Scientist: How does a small protein hold a site that mixes an exposed strand edge, aromatic rings and charged side chains? The target is a glutathione transferase from Ceratobasidium sp. AG-Ba.

Target sequence: MPIKIYGALFMANVRRVLVVCEELKVECELIEKYGDTKSPFGHVPVLIDTNGFKLYESRAICRYLVNKYGRSSNLVPDPSDVERNALFEQAASVEYSKFEPSGIVIAWEMDLAKKFGFPYDEGEARKYQEIVKESMQGYERILREQKYLAGDTLTLADLWHLPYGEYIENLVPEVLTTQPSVQRQDS

Starting 63-residue minibinder: MLKVTIDEENPLKDFLEFGQEQYAEAKEARGLPPPEPVEVDEDDPDSPAAKFLREQQAEADKY

The two are predicted to dock like this:
């Protein structure tokens, strides 16, 4: 019986978890149910593991999946390696603070709001296109000196760029000057 | 490895409310007020949301 993920396929937060399931070769089932999300805040994704363990917050879910099902992947550093974990958490924080906000705005204001028929804000979309261009310059400075965002090995911090990176590439590819994790779209 | 299952009872109303909630959360994360609720004719099969829901169901069927 596979792990169950509640959410919607179009949502980047859900795709973040699905990418990790793919990388770890963990069998999972995405259940699309819009009226009852099974989370305290109504947010998706929500994971229910085979033993009934329930977890929300996509990045927490990803860490859980690696630690339980994919330790050999090294996508999360060994807990005893304080310095590698610090560099991982630094890169994870950069993804959350410097990349995700632009991904969210671009995805919603240029695509999702239109698809739902909601009013959307083109000025906000343009603002965040410029912000992501600035973030890409920062990523280029980092990646000139190391192979991945947290060091010499791939981590979750790299993979977490894929869902919103896909939105940005489909909608405004010209803002992306460096894409360390975009090449992993073959799944 | 990935299987996508659509719950049998996913009416357009629930899909719209889900989308509105997610969009509101996206704005709230930036310190912005939630968007005004949108009145949508749930019986219009050609509304953007109805088309989008059908697209999601078709995409899910690929898995």
């Amino acid at each position: 019986m596979p792990i169950k993920i509640y959410g919607a396929l179009f949502m980047a937060n859900v795709r973040r978890v699905l990418v990790v399931c793919e990388e770890l070769k963990v069998e999972c089932e995405l259940i699309e149910k819009y009226g009852d999300t099974k989370s305290p805040f109504g947010h998706v994704p929500v994971l229910i593991d085979t033993n009934g363990f329930k977890l929300y917050e996509s990045r927490a879910i990803c860490r859980y999946l690696v630690n339980k099902y994919g330790r050999s992947s090294n996508l999360v550093p060994d807990p005893s390696d304080v310095e590698r974990n610090a560099l991982f958490e630094q890169a994870a924080s950069v993804e959350y603070s410097k990349f995700e906000p632009s991904g969210i705005v671009i995805a919603w204001e240029m695509d999702l709001a239109k698809k739902f028929g909601f009013p959307y804000d083109e000025g906000e979309a343009r603002k965040y296109q410029e912000i992501v261009k600035e973030s890409m310059q920062g990523y280029e400075r980092i990646l000139r000196e190391q192979k991945y965002l947290a060091g010499d090995t791939l981590t979750l911090a790299d993979l977490w760029h894929l869902p919103y990176g896909e939105y940005i590439e489909n909608l405004v590819p010209e803002v992306l000057t460096t894409q360390p994790s975009v090449q992993r779209q073959d799944s | 490895m990935l299987k996508v299952t659509i719950d049998e009872e996913n009416p357009l109303k629930d899909f719209l409310e889900f989308g509105q909630e997610q969009y509101a959360e996206a704005k709230e994360a930036r310190g912005l007020p939630p968007p005004e609720p949108v009145e949508v004719d749930e019986d219009d099969p050609d509304s953007p949301a109805a088309k989008f829901l059908r697209e999601q169901q078709a995409e899910a069927d690929k898995y």

Colleague: The binder pairs a strand with that edge and lays two helices against the target. All structures and binding outcomes here are computer predictions, not measurements. Each variant is compared with the parent, the best design so far.

Scientist: Take Ala26Met, in the binder's first helix. The alanine only grazes target Ile104 and Trp108.

Colleague: It is predicted to be neutral, so the parent stays. Methionine rests against both, but binder Arg30 loses its salt bridges, perhaps cancelling the benefit.

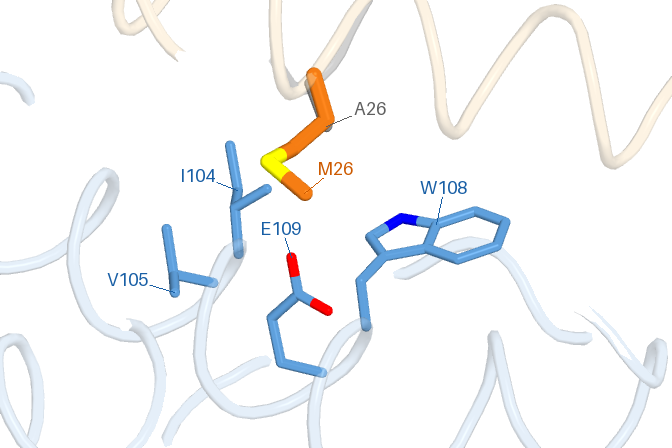
Ala26Met near Ile104 and Trp108, with the old side chain gray, the new one orange and target residues blue. Dashes in these pictures mark polar contacts in a single prediction; only those that persist from model to model count as bonds in the text.

Scientist: What about Arg30Met with Leu53Arg? Arg30 touches target Val105 and Tyr128 and bridges to Glu109 and Glu124. Leu53, in the second helix, meets target Tyr34.

Colleague: The calculation sees little difference. Met30 keeps Val105 and Tyr128 and adds target Pro101 and Ile104, while Arg53 finds no lasting partner. Nonpolar contact may compensate for the missing salt bridges.

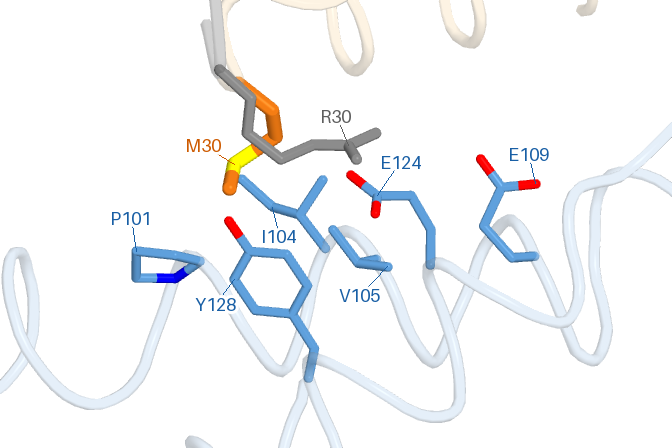
Arg30Met beside target Pro101, Ile104, Val105 and Tyr128.

Scientist: And Met1His? The binder's first residue hydrogen-bonds to target Cys28, backbone to backbone.

Colleague: Predicted binding hardly moves. Histidine keeps that bond, which needs no particular side chain.

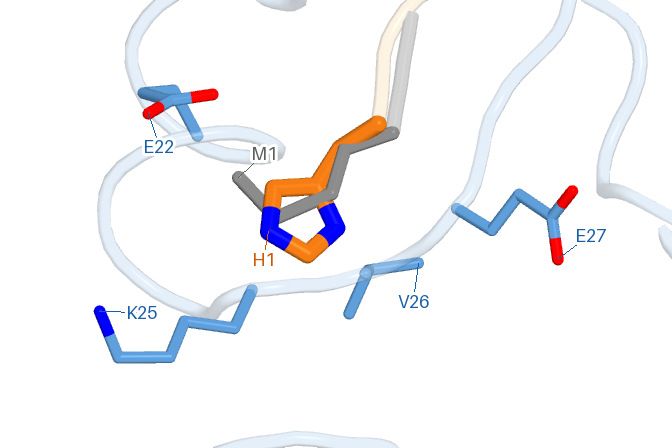
Met1His near target Glu22, Lys25, Val26 and Glu27.

Scientist: Leu2Phe comes with Phe18Tyr. Leu2, on the strand, touches target Leu18. Phe18, in the first helix, sits among target Ala8, Phe10, Met11, Tyr34 and Val44.

Colleague: This variant is a poorer predicted binder. Phe2 adds target Glu22 and Cys28, while Tyr18 loses Val44. A hydroxyl may fit badly in that largely nonpolar pocket, but neither swap is isolated.

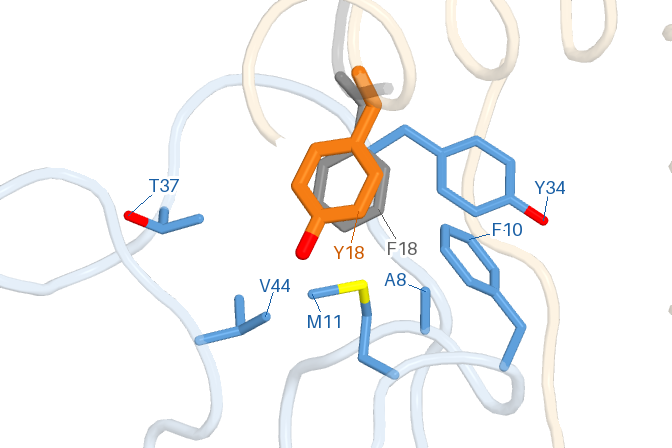
Phe18Tyr among target Ala8, Phe10, Met11, Tyr34 and Val44.

Scientist: How about Gln22Glu with Ala26Pro, both in the first helix? Gln22 lies against target Met11 and Trp108, and Ala26 skims Ile104 and Trp108.

Colleague: The predicted loss is large, and no reliable bound arrangement emerges. Proline can disrupt a helix, and charge is costly to bury, so either could be responsible.

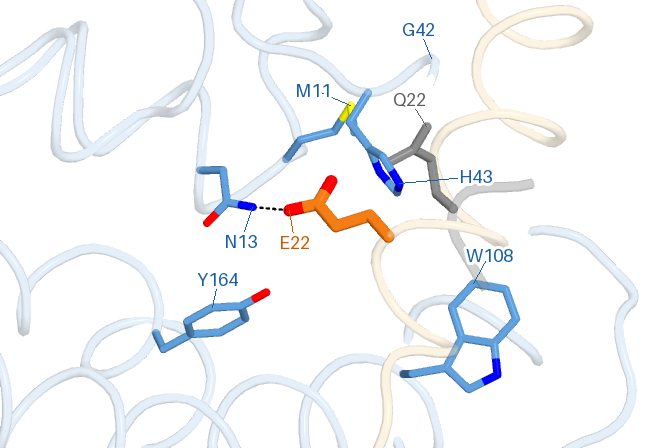
Gln22Glu near target Met11, Trp108 and Tyr164.

Scientist: Suppose Leu2His accompanies Leu53Arg. The leucines touch target Leu18 and Tyr34, respectively.

Colleague: Together they are predicted to be neutral. His2 keeps Leu18, reaches target Cys28 and hydrogen-bonds to Glu22. Arg53 again has no regular partner, so the gains and losses may balance.

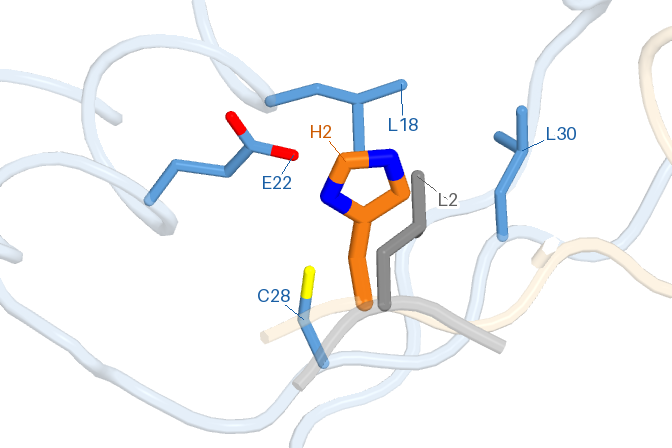
Leu2His beside target Leu18, Glu22 and Cys28.

Scientist: What does Gly19Lys do? This first-helix glycine just brushes target Trp108, Phe116 and Phe118.

Colleague: It is strongly disfavored by the calculation. Lysine contacts those rings and target Phe10, but binder Phe18 loses Ala8 and Phe10, and binder Gln22 loses Met11. A long, charged side chain probably crowds this aromatic patch and displaces its neighbours.

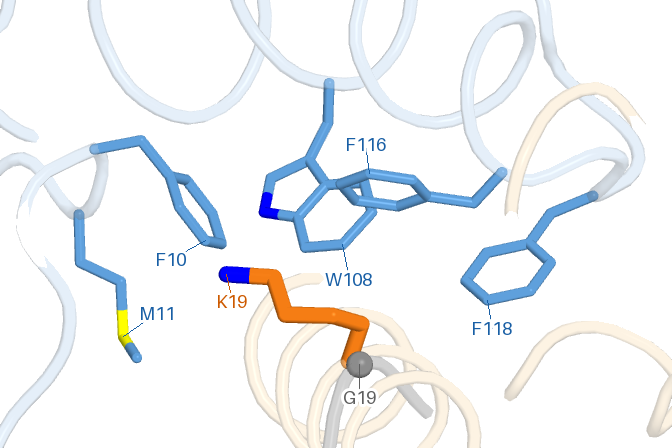
Gly19Lys among target Phe10, Trp108, Phe116 and Phe118.

Scientist: Consider Ile6Val with Glu42Met. Ile6, on the strand, hardly reaches target Glu32, and loop residue Glu42 has no consistent target partner.

Colleague: The predicted effect is positive, and this becomes the parent. Val6 settles against Glu32, while Met42 still makes no sustained contact. A closer strand fit may help, but the credit belongs to the pair.

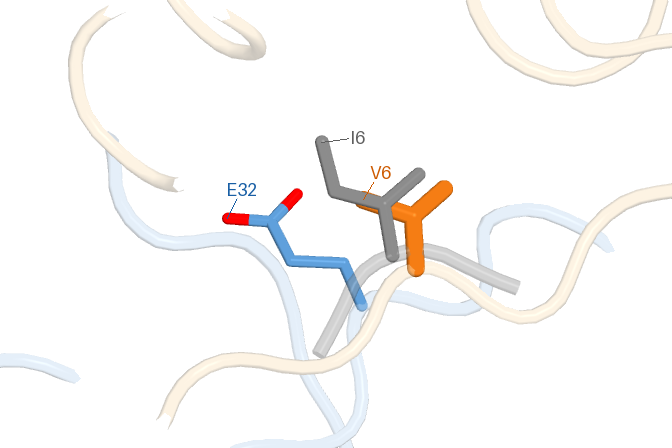
Ile6Val beside target Glu32.

Scientist: On that parent, what about Glu21Tyr? The first-helix glutamate grazes target Gly42.

Colleague: It makes no real predicted difference. Tyrosine meets target Gly42 and His43 and hydrogen-bonds to the Phe41 backbone. Binder Leu16 loses target Phe118, possibly offsetting that.

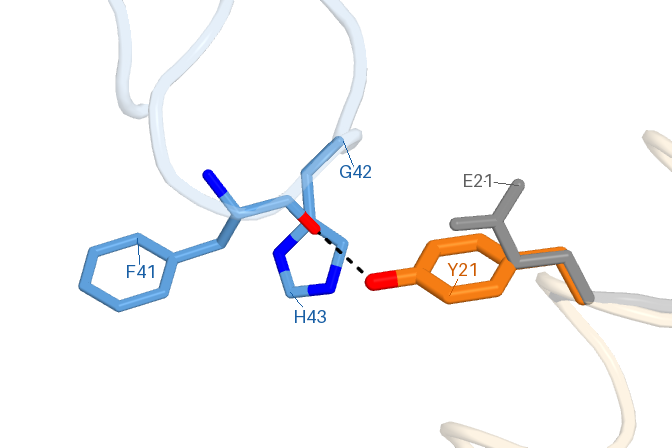
Glu21Tyr near target Phe41, Gly42 and His43.

Scientist: And Arg30Lys? The arginine spans target Val105, Tyr128, Glu109 and Glu124.

Colleague: That is a much poorer predicted binder. Lysine keeps Glu124 and Tyr128 but loses Val105 and Glu109, and binder Phe15 leaves target Phe10 and Phe116. Since the variant with uncharged methionine held level, contact around Val105 may matter more than charge alone.

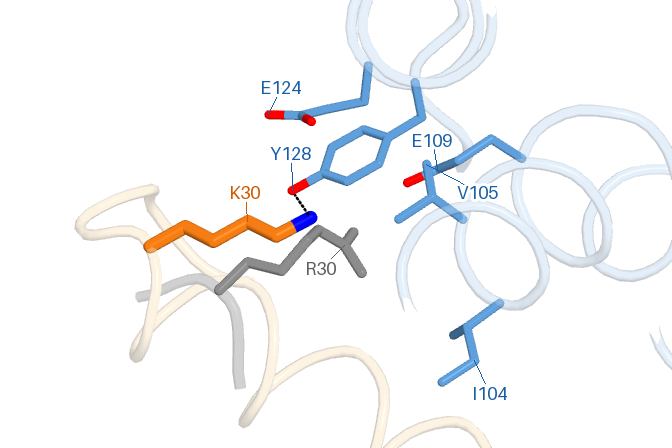
Arg30Lys near target Val105, Glu109, Glu124 and Tyr128.

Scientist: Glu8Ser and Glu36Phe both change binder loops. Glu8 touches target Lys33 and Tyr34 and hydrogen-bonds to the Tyr34 backbone. Glu36 skims target Pro119.

Colleague: The calculation disfavors the pair. Ser8 loses the hydrogen bond and only brushes target Glu32 and Tyr34, while Phe36 remains marginal at Pro119. Serine's shorter reach could contribute, though this variant cannot separate the swaps.

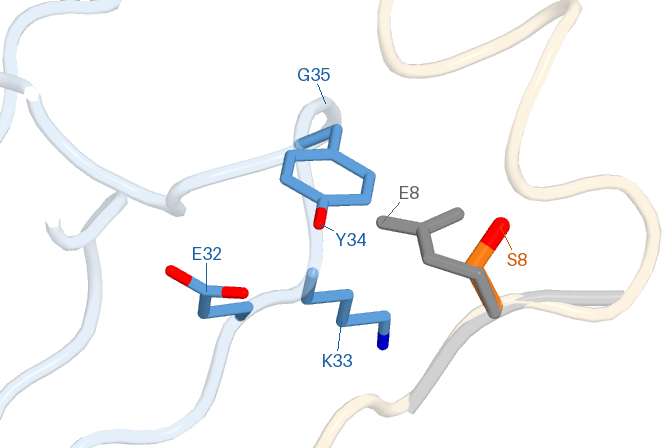
Glu8Ser near target Glu32, Lys33 and Tyr34.

Scientist: What of Asp14Asn, in the first helix? The aspartate rests on target Tyr34.

Colleague: The predicted effect is neutral. Asparagine keeps that contact, suggesting that the charge is dispensable.

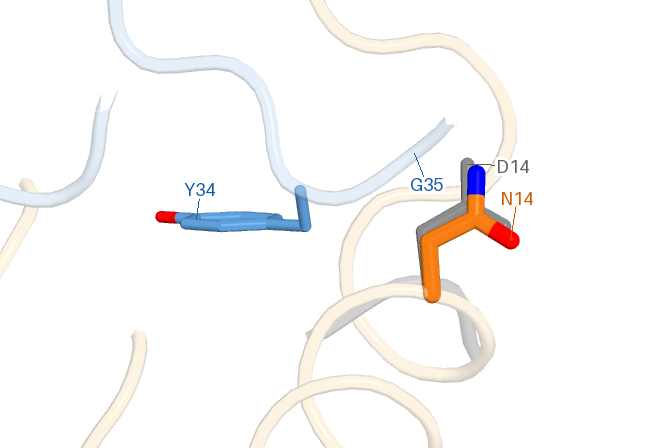
Asp14Asn beside target Tyr34 and Gly35.

Scientist: Take Val4Ala with Leu53Tyr. Val4, on the strand, lies against target Leu30 and Glu32, and Leu53 meets Tyr34.

Colleague: They give a predicted loss. Ala4 scarcely reaches its partners, and Tyr53 keeps none. The Arg53 variants gave up Tyr34 without a net penalty, which points tentatively to the smaller side chain at position 4.

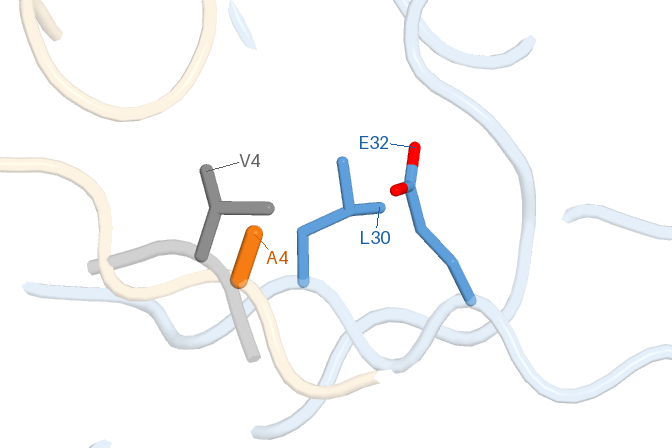
Val4Ala beside target Leu30 and Glu32.

Scientist: How does Tyr23Phe fare? This first-helix tyrosine touches target Trp108, Glu109, Ala113 and Phe118, and hydrogen-bonds to Glu109 and the Pro119 backbone.

Colleague: It is predicted to be strongly deleterious. Phenylalanine keeps the packing but loses the hydrogen bonds. For a ring of this size, the hydroxyl seems to be an important anchor.

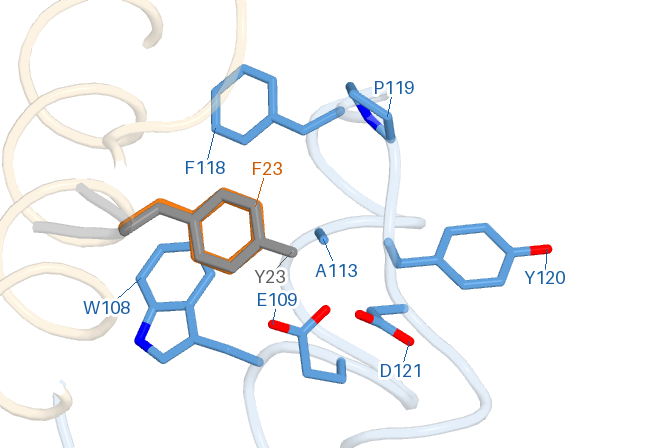
Tyr23Phe among target Trp108, Glu109, Phe118 and Pro119.

Scientist: And Glu36Phe alone, replacing the loop glutamate that grazes target Pro119?

Colleague: The predicted effect is negative. Phenylalanine finds no stable partner, and the contacts don't explain the drop. This swap could therefore account for the earlier loss alongside Glu8Ser.

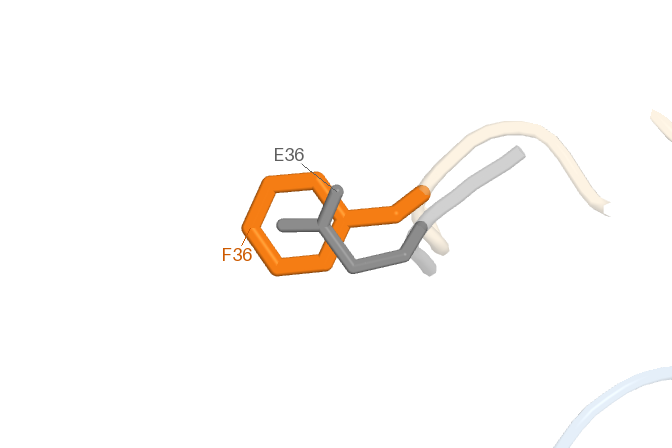
Glu36Phe, with no target residue close enough to be drawn.

Scientist: What about Lys27Arg? The lysine forms a salt bridge from the first helix to target Glu109.

Colleague: The calculation rates it level with the parent. Arginine makes only glancing contact with Glu109, so that bridge probably contributes little.

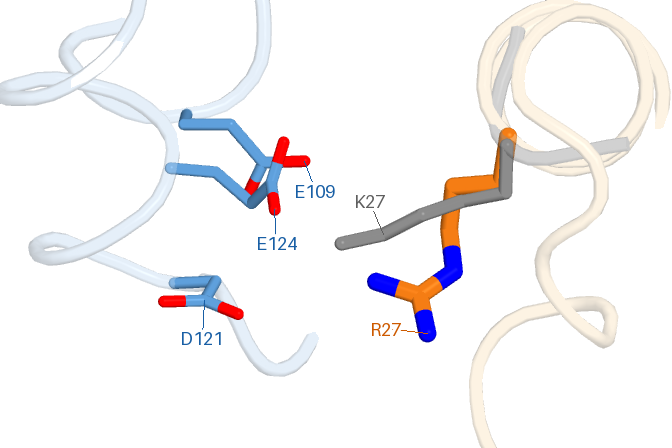
Lys27Arg near target Glu109, Asp121 and Glu124.

Scientist: Then Tyr23Trp, replacing the tyrosine that lies by target Trp108 and Phe118 and bonds to Glu109 and Pro119?

Colleague: It is predicted to be neutral. Tryptophan keeps Trp108 and Phe118 without either hydrogen bond. Those bonds are thus not indispensable, and the larger ring may compensate where phenylalanine cannot.

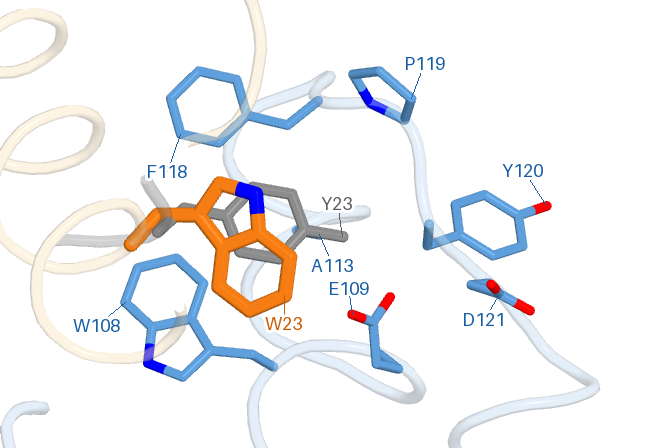
Tyr23Trp among target Trp108, Glu109, Phe118 and Pro119.

Scientist: What happens with Gln22Phe? The glutamine touches target Met11 and Trp108.

Colleague: It gives a predicted gain and is carried forward. Phenylalanine keeps both and adds target Phe10, Ile104, Leu112 and Tyr164. It probably fills a hydrophobic pocket that glutamine leaves partly empty, outweighing binder Tyr23's lost hydrogen bond to target Glu109.

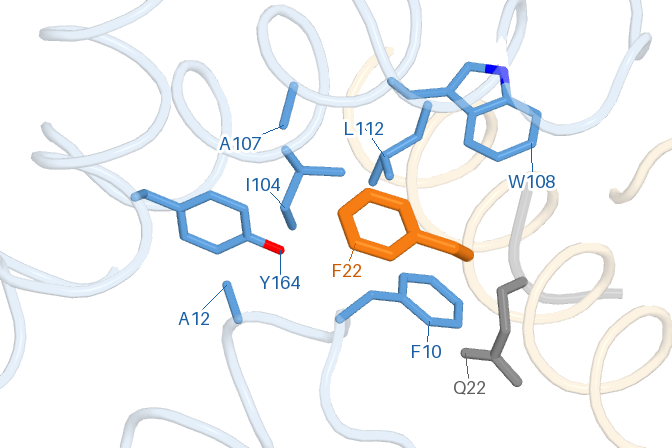
Gln22Phe among target Phe10, Ile104, Trp108, Leu112 and Tyr164.

Scientist: Which design is best overall?

Colleague: The one carrying Ile6Val, Glu42Met and Gln22Phe. It is a better predicted binder than the start, with a confidently modelled interface.

Final sequence: MLKVTVDEENPLKDFLEFGQEFYAEAKEARGLPPPEPVEVDMDDPDSPAAKFLREQQAEADKY

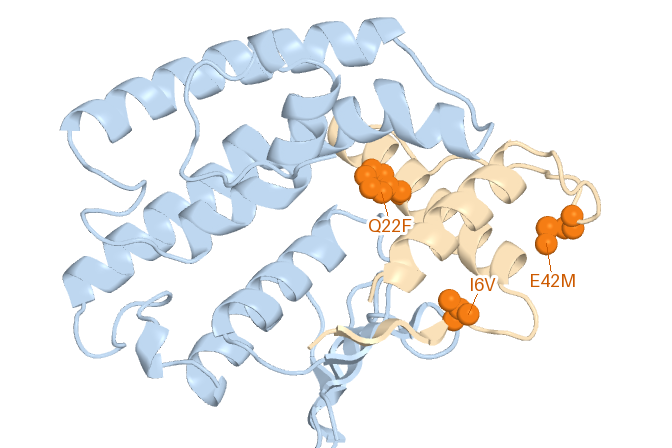
The final complex, with the target pale blue, the binder pale orange and side chains that differ from the start as orange spheres.

Scientist: So what does this target want from a binder?

Colleague: The predictions favor a strand paired with target Cys28, Leu30 and Glu32, probably helped by valines at binder positions 4 and 6. The first helix supplies the aromatic core: Phe22 in the pocket by target Trp108, Phe18 by target Met11 and Val44, and tyrosine or tryptophan at 23. Position 30 suits arginine, or possibly methionine, reaching target Val105 and Tyr128. In the second helix, binder Phe52 covers target Leu112 and Phe116, while positions 1, 14, 21 and 27 tolerate the swaps tried.

The predictions favor keeping glycine at 19 and avoiding lysine there or at 30, and phenylalanine at 23 or 36. Tyr18, Ala4, Glu22 and Pro26 are also suspect, though each appears only alongside another swap.